Q: What chemical problem does this site pose?

A: The target, the ascorbate-specific PTS system EIIA component from Abiotrophia, presents leucines, methionines and phenylalanines bordered by loops with charged side chains and exposed backbone. A minibinder has to cover the greasy part while satisfying the polar rim. All structures and binding outcomes here are computed, not measured.

Q: These are the sequences.

Target: MECVNELLDNAQVVERVEDWQSALRLAAQPLLLKGSISEDYVSAMMDSVIQNGPYMVIGDEFALMHARPGEGVKQIGVSLLIVKQAVDVCGKPAKVFLVLAAVDNTSHLALLQELMTVFMDEDKFQLIKSGQLAQIKDRLKEEVK

Starting binder, 65 residues: MVVMLLKRMLPLGEDGNPERITLFFRHITAYRKANHAGDEKELKRIARELEKSIKRVEAEKRAAQ

A model of the two together, with the target as the first chain:
Amino acid sequence: MECVNELLDNAQVVERVEDWQSALRLAAQPLLLKGSISEDYVSAMMDSVIQNGPYMVIGDEFALMHARPGEGVKQIGVSLLIVKQAVDVCGKPAKVFLVLAAVDNTSHLALLQELMTVFMDEDKFQLIKSGQLAQIKDRLKEEVK
Amino acid sequence: MVVMLLKRMLPLGEDGNPERITLFFRHITAYRKANHAGDEKELKRIARELEKSIKRVEAEKRAAQ
């Protein structure tokens, strides 16, 4: 769980945001500051939601935001934002915002496997969604095998 | 069954294709809810959808070679 632990250590938890655009910008900001993604990437995500609807809200208040390799992605990166008051994303509620910036290679498979393990478990997902990051980190530590 | 199919689908997202990664997490979300509810009928439905998704992506990757 090394990749997920780092993700959780750097995760942002806020009570509320003004709108879904603010949530996307805030979720992407750590990757922008590191230079992992560009402003064009963030703009493309927003344009896609406006054009195509809230495709990134995949259920259970979980939004997955990502772009194809080479569309403003410089390095692999992941960022997590939890908003405790659900954000309306064009008619769909979301609290968990995961930004995934992937380059065209296999370096993200370990992260995807770790995310699968965590996100497939209802109790773990609810701890994340409620912003209880210390508790989820302790839970993952107890499950070391 | 569903967990094995999810593990089989995982490497299919290695190229960073957003549509495949999104589909992967949609299946994860469906599994989480069905498994928590103990809904065996829904788990069987999810397994069938996963098999279809895996076959479709494998065919797409083969055709692109």
């Amino acid at each position: 769980m090394e990749c997920v632990n780092e993700l959780l250590d750097n995760a942002q938890v806020v009570e509320r945001v003004e709108d879904w655009q603010s949530a996307l910008r805030l979720a992407a900001q750590p990757l922008l500051l590191k230079g992992s993604i560009s402003e064009d990437y963030v703009s493309a995500m927003m344009d896609s939601v406006i054009q195509n609807g809230p495709y990134m809200v995949i259920g259970d208040e979980f939004a997955l935001m990502h772009a194809r390799p080479g569309e403003g992605v410089k390095q692999i990166g992941v960022s997590l934002l939890i908003v405790k008051q659900a954000v309306d994303v064009c008619g769909k509620p979301a609290k968990v915002f995961l930004v995934l910036a992937a380059v065209d290679n296999t370096s993200h498979l370990a992260l995807l496997q770790e995310l699968m393990t965590v996100f497939m478990d209802e109790d773990k997902f609810q701890l994340i969604k409620s912003g209880q990051l210390a508790q989820i980190k302790d839970r993952l530590k107890e499950e070391v095998k | 069954m569903v967990v094995m199919l999810l593990k089989r689908m995982l490497p299919l997202g290695e190229d960073g294709n957003p549509e495949r990664i999104t589909l992967f997490f949609r299946h994860i979300t469906a599994y989480r809810k069905a498994n928590h509810a103990g809904d065996e009928k829904e788990l069987k439905r999810i397994a069938r959808e996963l098999e279809k998704s895996i076959k479709r992506v494998e065919a797409e990757k083969r055709a692109a070679q």

Each step makes substitutions in the parent, the best design so far. Would you keep the G16I+F25W variant or drop it?

A: Drop it; predicted binding suffers. The binder's Phe25 sits against the target's Phe62, Leu64, Leu112 and Leu115. Tryptophan reaches Ile58 and Phe119 but leaves Leu112, while Ile16, in the binder's loop, settles against the target's Pro69, Asp104 and His108. The hydrogen bond from the binder's Glu14 backbone to His108 disappears, so the added bulk may disturb the fit.

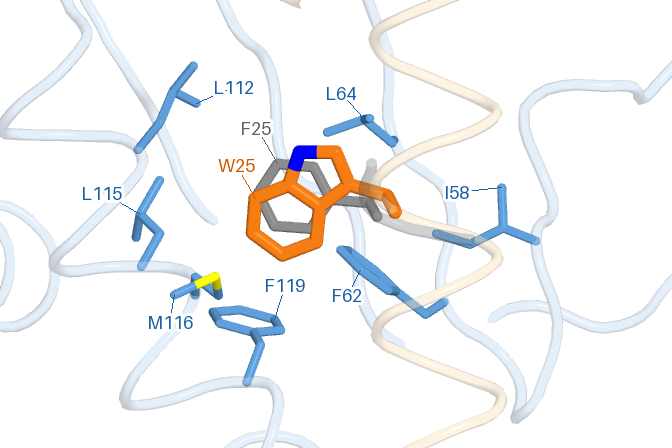
F25W among the target's Phe62, Leu64, Leu112 and Leu115, with the old side chain gray, the new one orange and target residues blue. Here and below, any dashes link polar atoms that lie close in one sampled model; only those that persist from model to model count as bonds in the text.

Q: Is binding lower or higher after E19L+R32I?

A: Far lower in the prediction, with no reliable bound arrangement. The binder's Glu19 only grazes the target. Its Arg32, however, forms salt bridges with the target's Asp60 and Glu122, hydrogen-bonds to the Phe119 backbone and lies along Met120 and Phe125. Isoleucine can do none of that polar work, making it the likelier culprit.

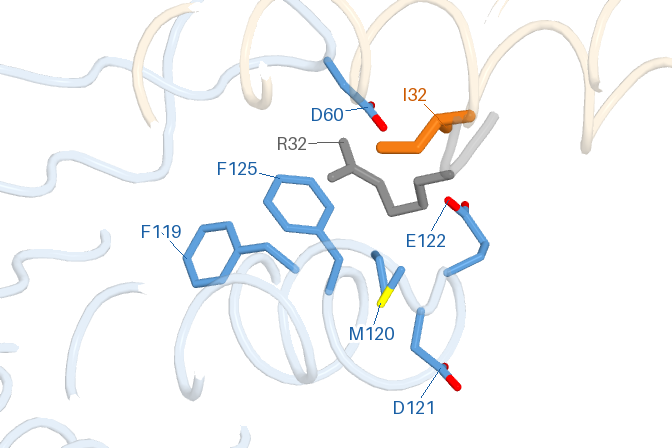
R32I laid onto the parent's pose, near the target's Asp60, Phe119 and Glu122.

Q: Is the effect of Y31W+R32F on affinity positive, negative or null?

A: Strongly negative, as modelled, and the binder cannot be placed with confidence. Its Tyr31 had rested on the target's Met120. Tryptophan could plausibly do likewise, but phenylalanine offers nothing to the acids that Arg32 engaged.

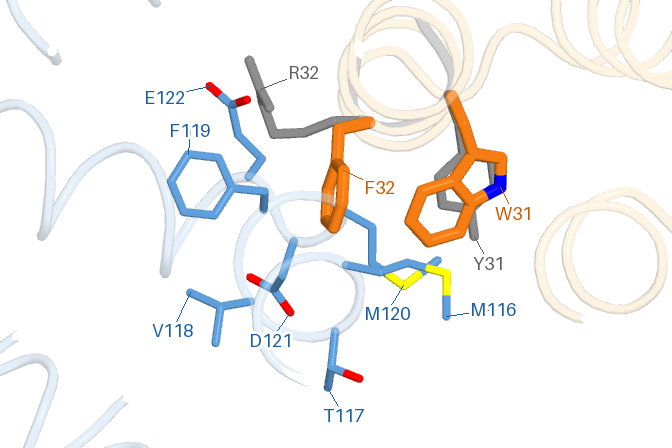
Y31W+R32F laid onto the parent's pose, near the target's Phe119, Met120 and Glu122.

Q: Is the binder worse than the parent after E19Y+F25M?

A: Yes, it is predicted to bind much worse. The binder's Tyr19 hydrogen-bonds to the target's Asn52 and meets Tyr55, but Met25 loses Leu115. The binder's Arg26 also ends up near the target's Lys92, a like charge. Repulsion and poorer filling of the hydrophobic patch could both contribute.

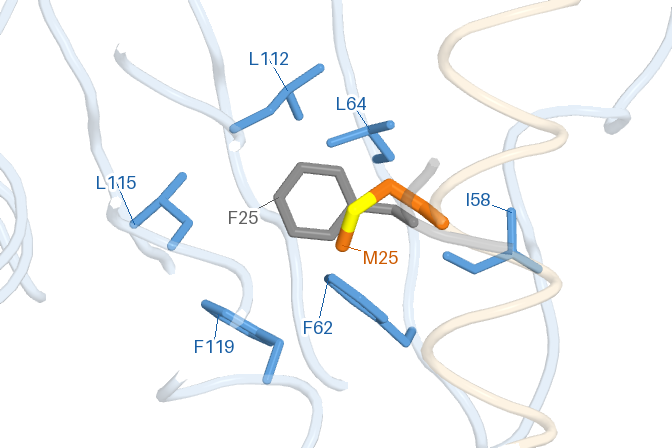
F25M beside the target's Phe62, Leu64, Leu112 and Leu115.

Q: Would you keep D15G+F25M?

A: No; computed binding falls. Gly15, replacing a loosely engaged aspartate in the binder's loop, makes backbone hydrogen bonds with the target's Asn105 and Thr106, but the neighboring bond to His108 goes. Met25 now trades the target's Leu112 for Phe119. A flexible chain may fill this patch less well than a flat ring.

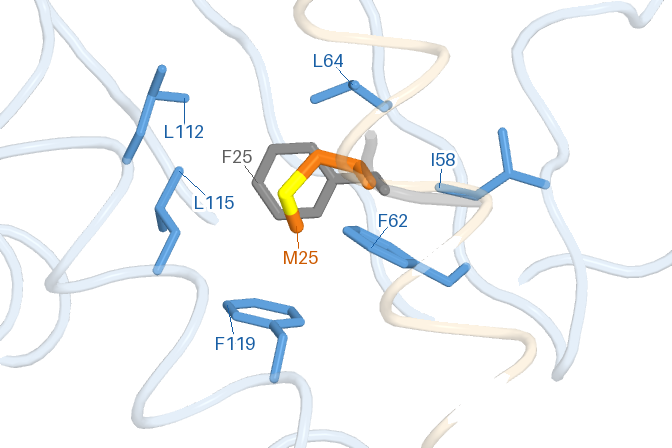
F25M with the target's Leu112, Leu115 and Phe119.

Q: Does L6I+F24Y lower or raise binding?

A: It lowers predicted binding. The binder's Ile6 lies more firmly against the target's Met116 and Met120 than leucine did. At binder position 24, phenylalanine's contact with Met116 gives way to tyrosine touching Leu112 and hydrogen-bonding to its backbone. These apparent gains leave the decline unexplained.

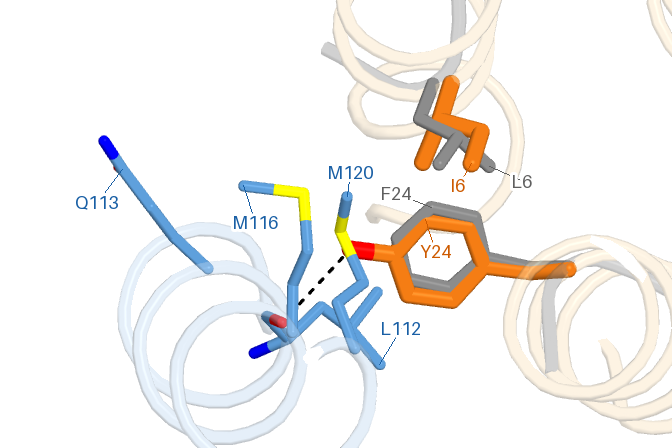
L6I+F24Y near the target's Leu112, Met116 and Met120.

Q: What is the effect of R26K+I28E on affinity?

A: Sharply negative in the model. The binder's Lys26 keeps contact with the target's Ile58 but lacks arginine's hydrogen bond to the Tyr55 backbone. The binder's Ile28 had nestled among the target's Met116, Phe119 and Met120. Glutamate loses Met116 and, despite bonding to the Met120 backbone, probably pays heavily for bringing charge into an oily spot.

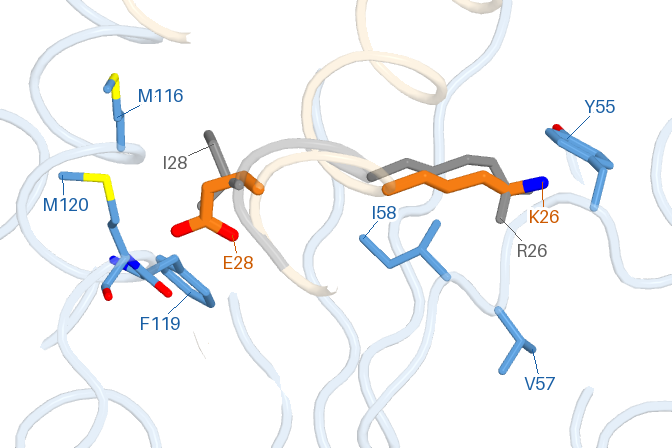
R26K+I28E with the target's Tyr55, Ile58, Met116, Phe119 and Met120.

Q: Does R26E+R32H make a worse binder than the parent?

A: Yes, far worse by prediction, and no dependable complex emerges. Glutamate cannot donate the binder's hydrogen bond to the target's Tyr55 backbone. Histidine, short and mostly neutral, is unlikely to span the target's Asp60 and Glu122 as Arg32 did.

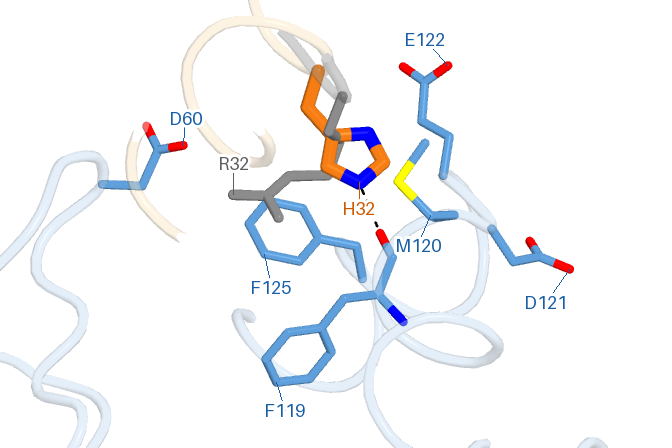
R32H near the target's Asp60, Phe119 and Glu122.

Q: Keep or drop K7P+P18S?

A: Drop it; expected binding suffers badly. The binder's Pro18 sits against the target's His66, Ala67 and Arg68, and serine loses Ala67. Lys7 had little contact to lose, but proline there may distort the binder's first helix. That would fit its Leu10 leaving the target's Met116, and its Glu14 leaving His108 and Leu109.

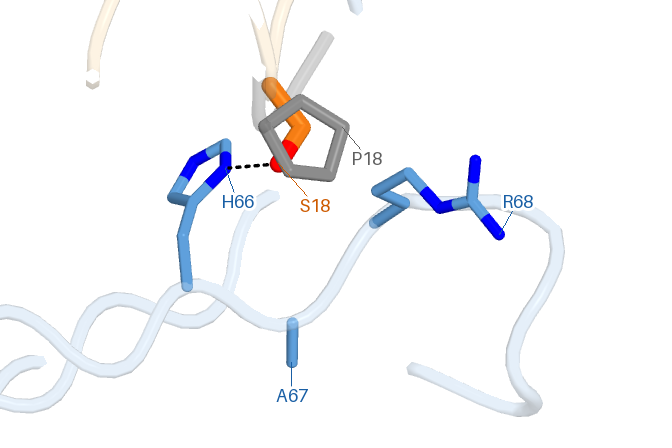
P18S beside the target's His66, Ala67 and Arg68.

Q: Is binding lower or higher with E14I+R32E?

A: Much lower, as computed, with no trustworthy placement. The binder's Glu14 had touched the target's Thr106 and Leu109. Glu32 would bring negative charge to where arginine paired with the target's Asp60 and Glu122, so repulsion is a reasonable inference.

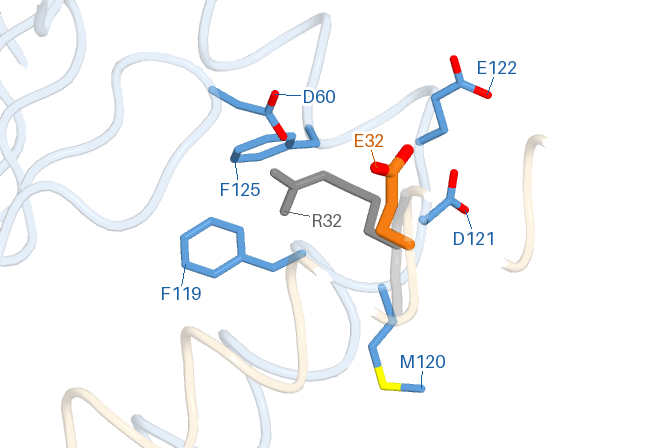
R32E near the target's Asp60 and Glu122.

Q: Is F24M+R32L positive, negative or null for affinity?

A: The predicted effect is strongly negative, and the pose is again uncertain. The binder gives up the Phe24 ring against the target's Met116, and leucine mimics only the greasy stem of Arg32. Each Arg32 replacement has come with another substitution, but their shared outcome points to the arginine.

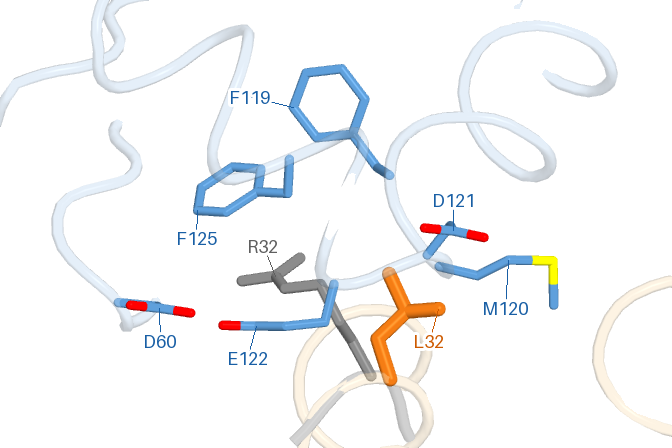
R32L laid onto the parent's pose, near the target's Asp60, Met120 and Glu122.

Q: Is the binder worse than the parent after G13L+T29N?

A: No, it is predicted to bind better, and becomes the new parent. The binder's Leu13 retains glycine's backbone hydrogen bond to the target's His108 and adds contact with Leu112. Where the binder's Thr29 simply touched the target's Gly59, asparagine hydrogen-bonds to Asp60 and the Ile58 backbone. The binder's Glu14 also gains a backbone bond with the target's Asn105, though its Leu10 leaves Leu109 and Met116. Both substitutions suit their surroundings, and the credit cannot be divided.

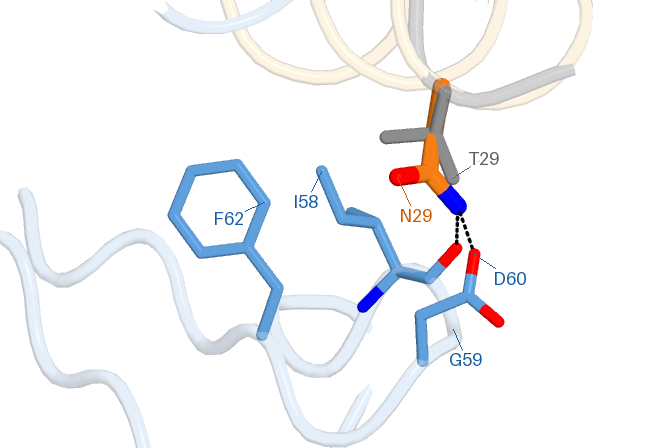
T29N beside the target's Ile58, Gly59 and Asp60.

Q: Would you keep or drop K7Y+M9F?

A: Keep it; modelled binding improves, so the parent now carries these substitutions too. The binder's Lys7 only brushed the target's Met116, whereas tyrosine lays a broad ring against Gln113 and Met116. Binder position 9 has no lasting target contact either way. Tyr7 is the more visible explanation, though Phe9 could help indirectly.

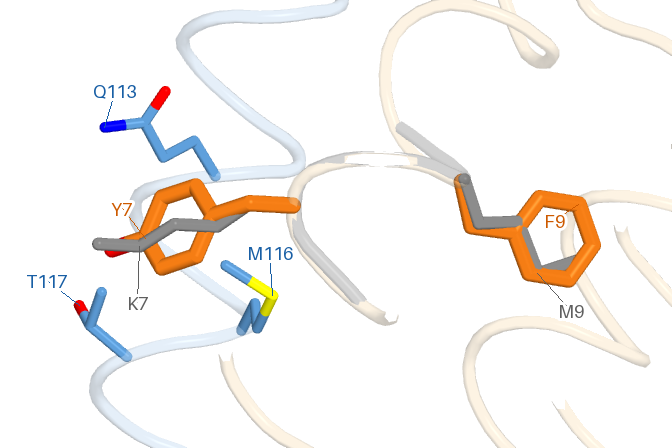
K7Y+M9F with the target's Gln113, Met116 and Thr117.

Q: Is binding lower or higher after N17Y+K33R?

A: Lower, according to the prediction. Like asparagine, the binder's Tyr17 only skims the target's Arg68. Arg33 turns lysine's contact with the target's Asp60 into a salt bridge, while the binder's Leu6 loses Met116. The contacts give no clear account of the drop.

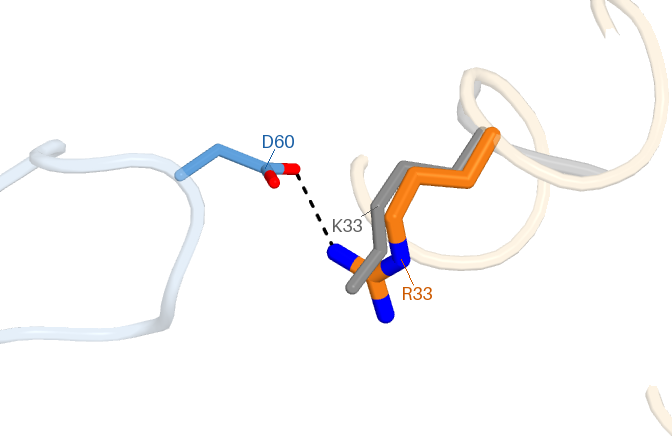
K33R beside the target's Asp60.

Q: What effect does F25L+N29K have on affinity?

A: A large negative one is predicted. The binder's Leu25 keeps the target's Leu64 and reaches Ile58, but loses Phe62 and Leu115. Lys29 retains the bond to the Ile58 backbone but not to Asp60. The binder's backbone bonds to the target's His66, Asn105 and His108 also vanish, suggesting that the wider interface shifts.

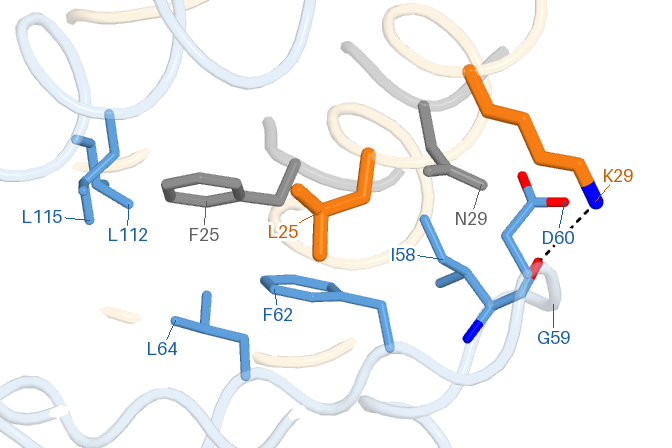
F25L+N29K near the target's Ile58, Asp60, Phe62, Leu64 and Leu115.

Q: Is Y7I+L10D a worse binder than the parent?

A: Yes, much worse in the model. The binder's Ile7 scarcely reaches the target's Gln113 and Met116, which tyrosine covered. Asp10 abandons leucine's contacts with the target's Leu112 and Gln113 for Leu109. A short, charged side chain probably suits this largely nonpolar helix face poorly.

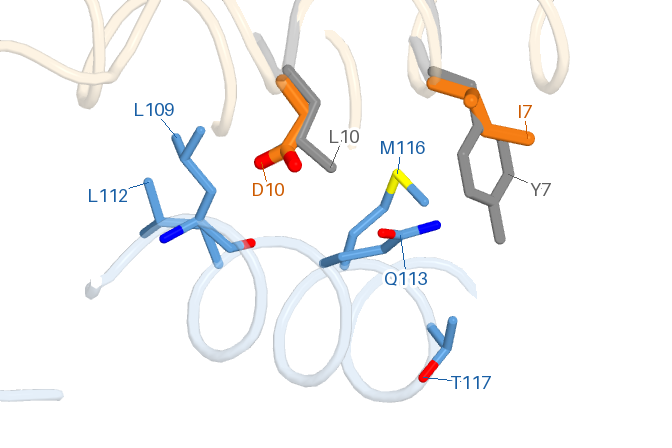
Y7I+L10D near the target's Leu109, Leu112, Gln113 and Met116.

Q: Would you keep L13V+D15Q?

A: No; predicted binding weakens. The binder's Gln15 hydrogen-bonds to the backbone of the target's Val103, Asp104 and Asn105, where aspartate was hardly engaged. Val13 still touches the target's Leu112, but its backbone bond to His108 is lost, as is the bond from the binder's Glu14 to Asn105. Branched valine is less at ease in a helix and may unsettle this turn.

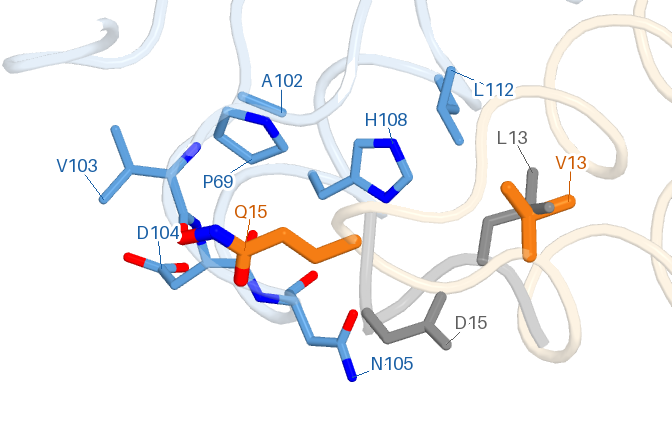
L13V+D15Q with the target's Val103, Asp104, Asn105, His108 and Leu112.

Q: Is binding lower or higher after R26E+N29K?

A: Computed binding is lower. Both binder positions still engage the target's Ile58, but Glu26 loses the hydrogen bond to the Tyr55 backbone and Lys29 loses the one to Asp60. A new salt bridge from the binder's Lys33 to Asp60 apparently does not compensate. This milder decline suggests that R32H and F25L drove much of the earlier large losses involving these substitutions.

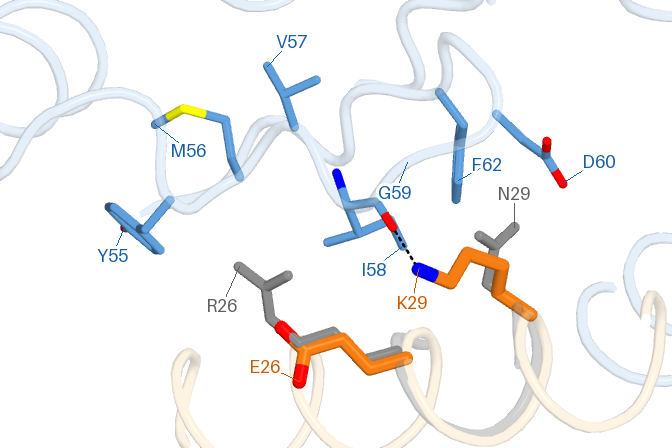
R26E+N29K near the target's Tyr55, Ile58, Gly59 and Asp60.

Q: Which design is best overall?

A: The one carrying K7Y+M9F+G13L+T29N. It is predicted to bind far better than the starting binder, with a confidently modelled interface.

Final binder: MVVMLLYRFLPLLEDGNPERITLFFRHINAYRKANHAGDEKELKRIARELEKSIKRVEAEKRAAQ

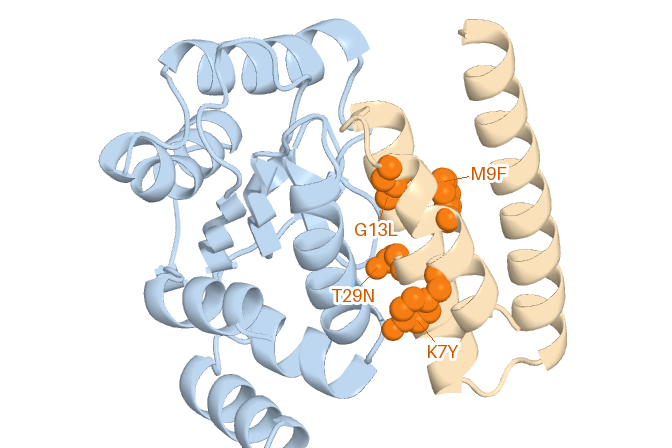
The final complex, with the target pale blue, the binder pale orange and side chains that differ from the start as orange spheres.

Q: What does this target want from a binder?

A: Substitutions come in pairs, so preferences at single positions are inferences. The predictions most consistently favor arginine at binder position 32, long and positive enough to join the target's Asp60 and Glu122. Beside it, they favor a hydrophobic center: the binder's Phe25 against the target's Phe62, Leu64 and Leu115, with Phe24 and Ile28 covering Met116. From the binder's first helix, they favor Tyr7, Leu10 and Leu13 along the target's Leu112, Gln113 and Met116.

At the rim, they favor the binder's Arg26 and Asn29 as hydrogen-bond donors to the target's Tyr55 to Asp60 loop, Pro18 against His66 to Arg68, and intact backbone bonds from binder positions 13 and 14 to His108 and Asn105. They argue against replacing Arg32, swapping out the Phe25 ring, putting acids at positions 10 or 28, placing proline within the first helix, and chasing new polar contacts at the expense of existing ones.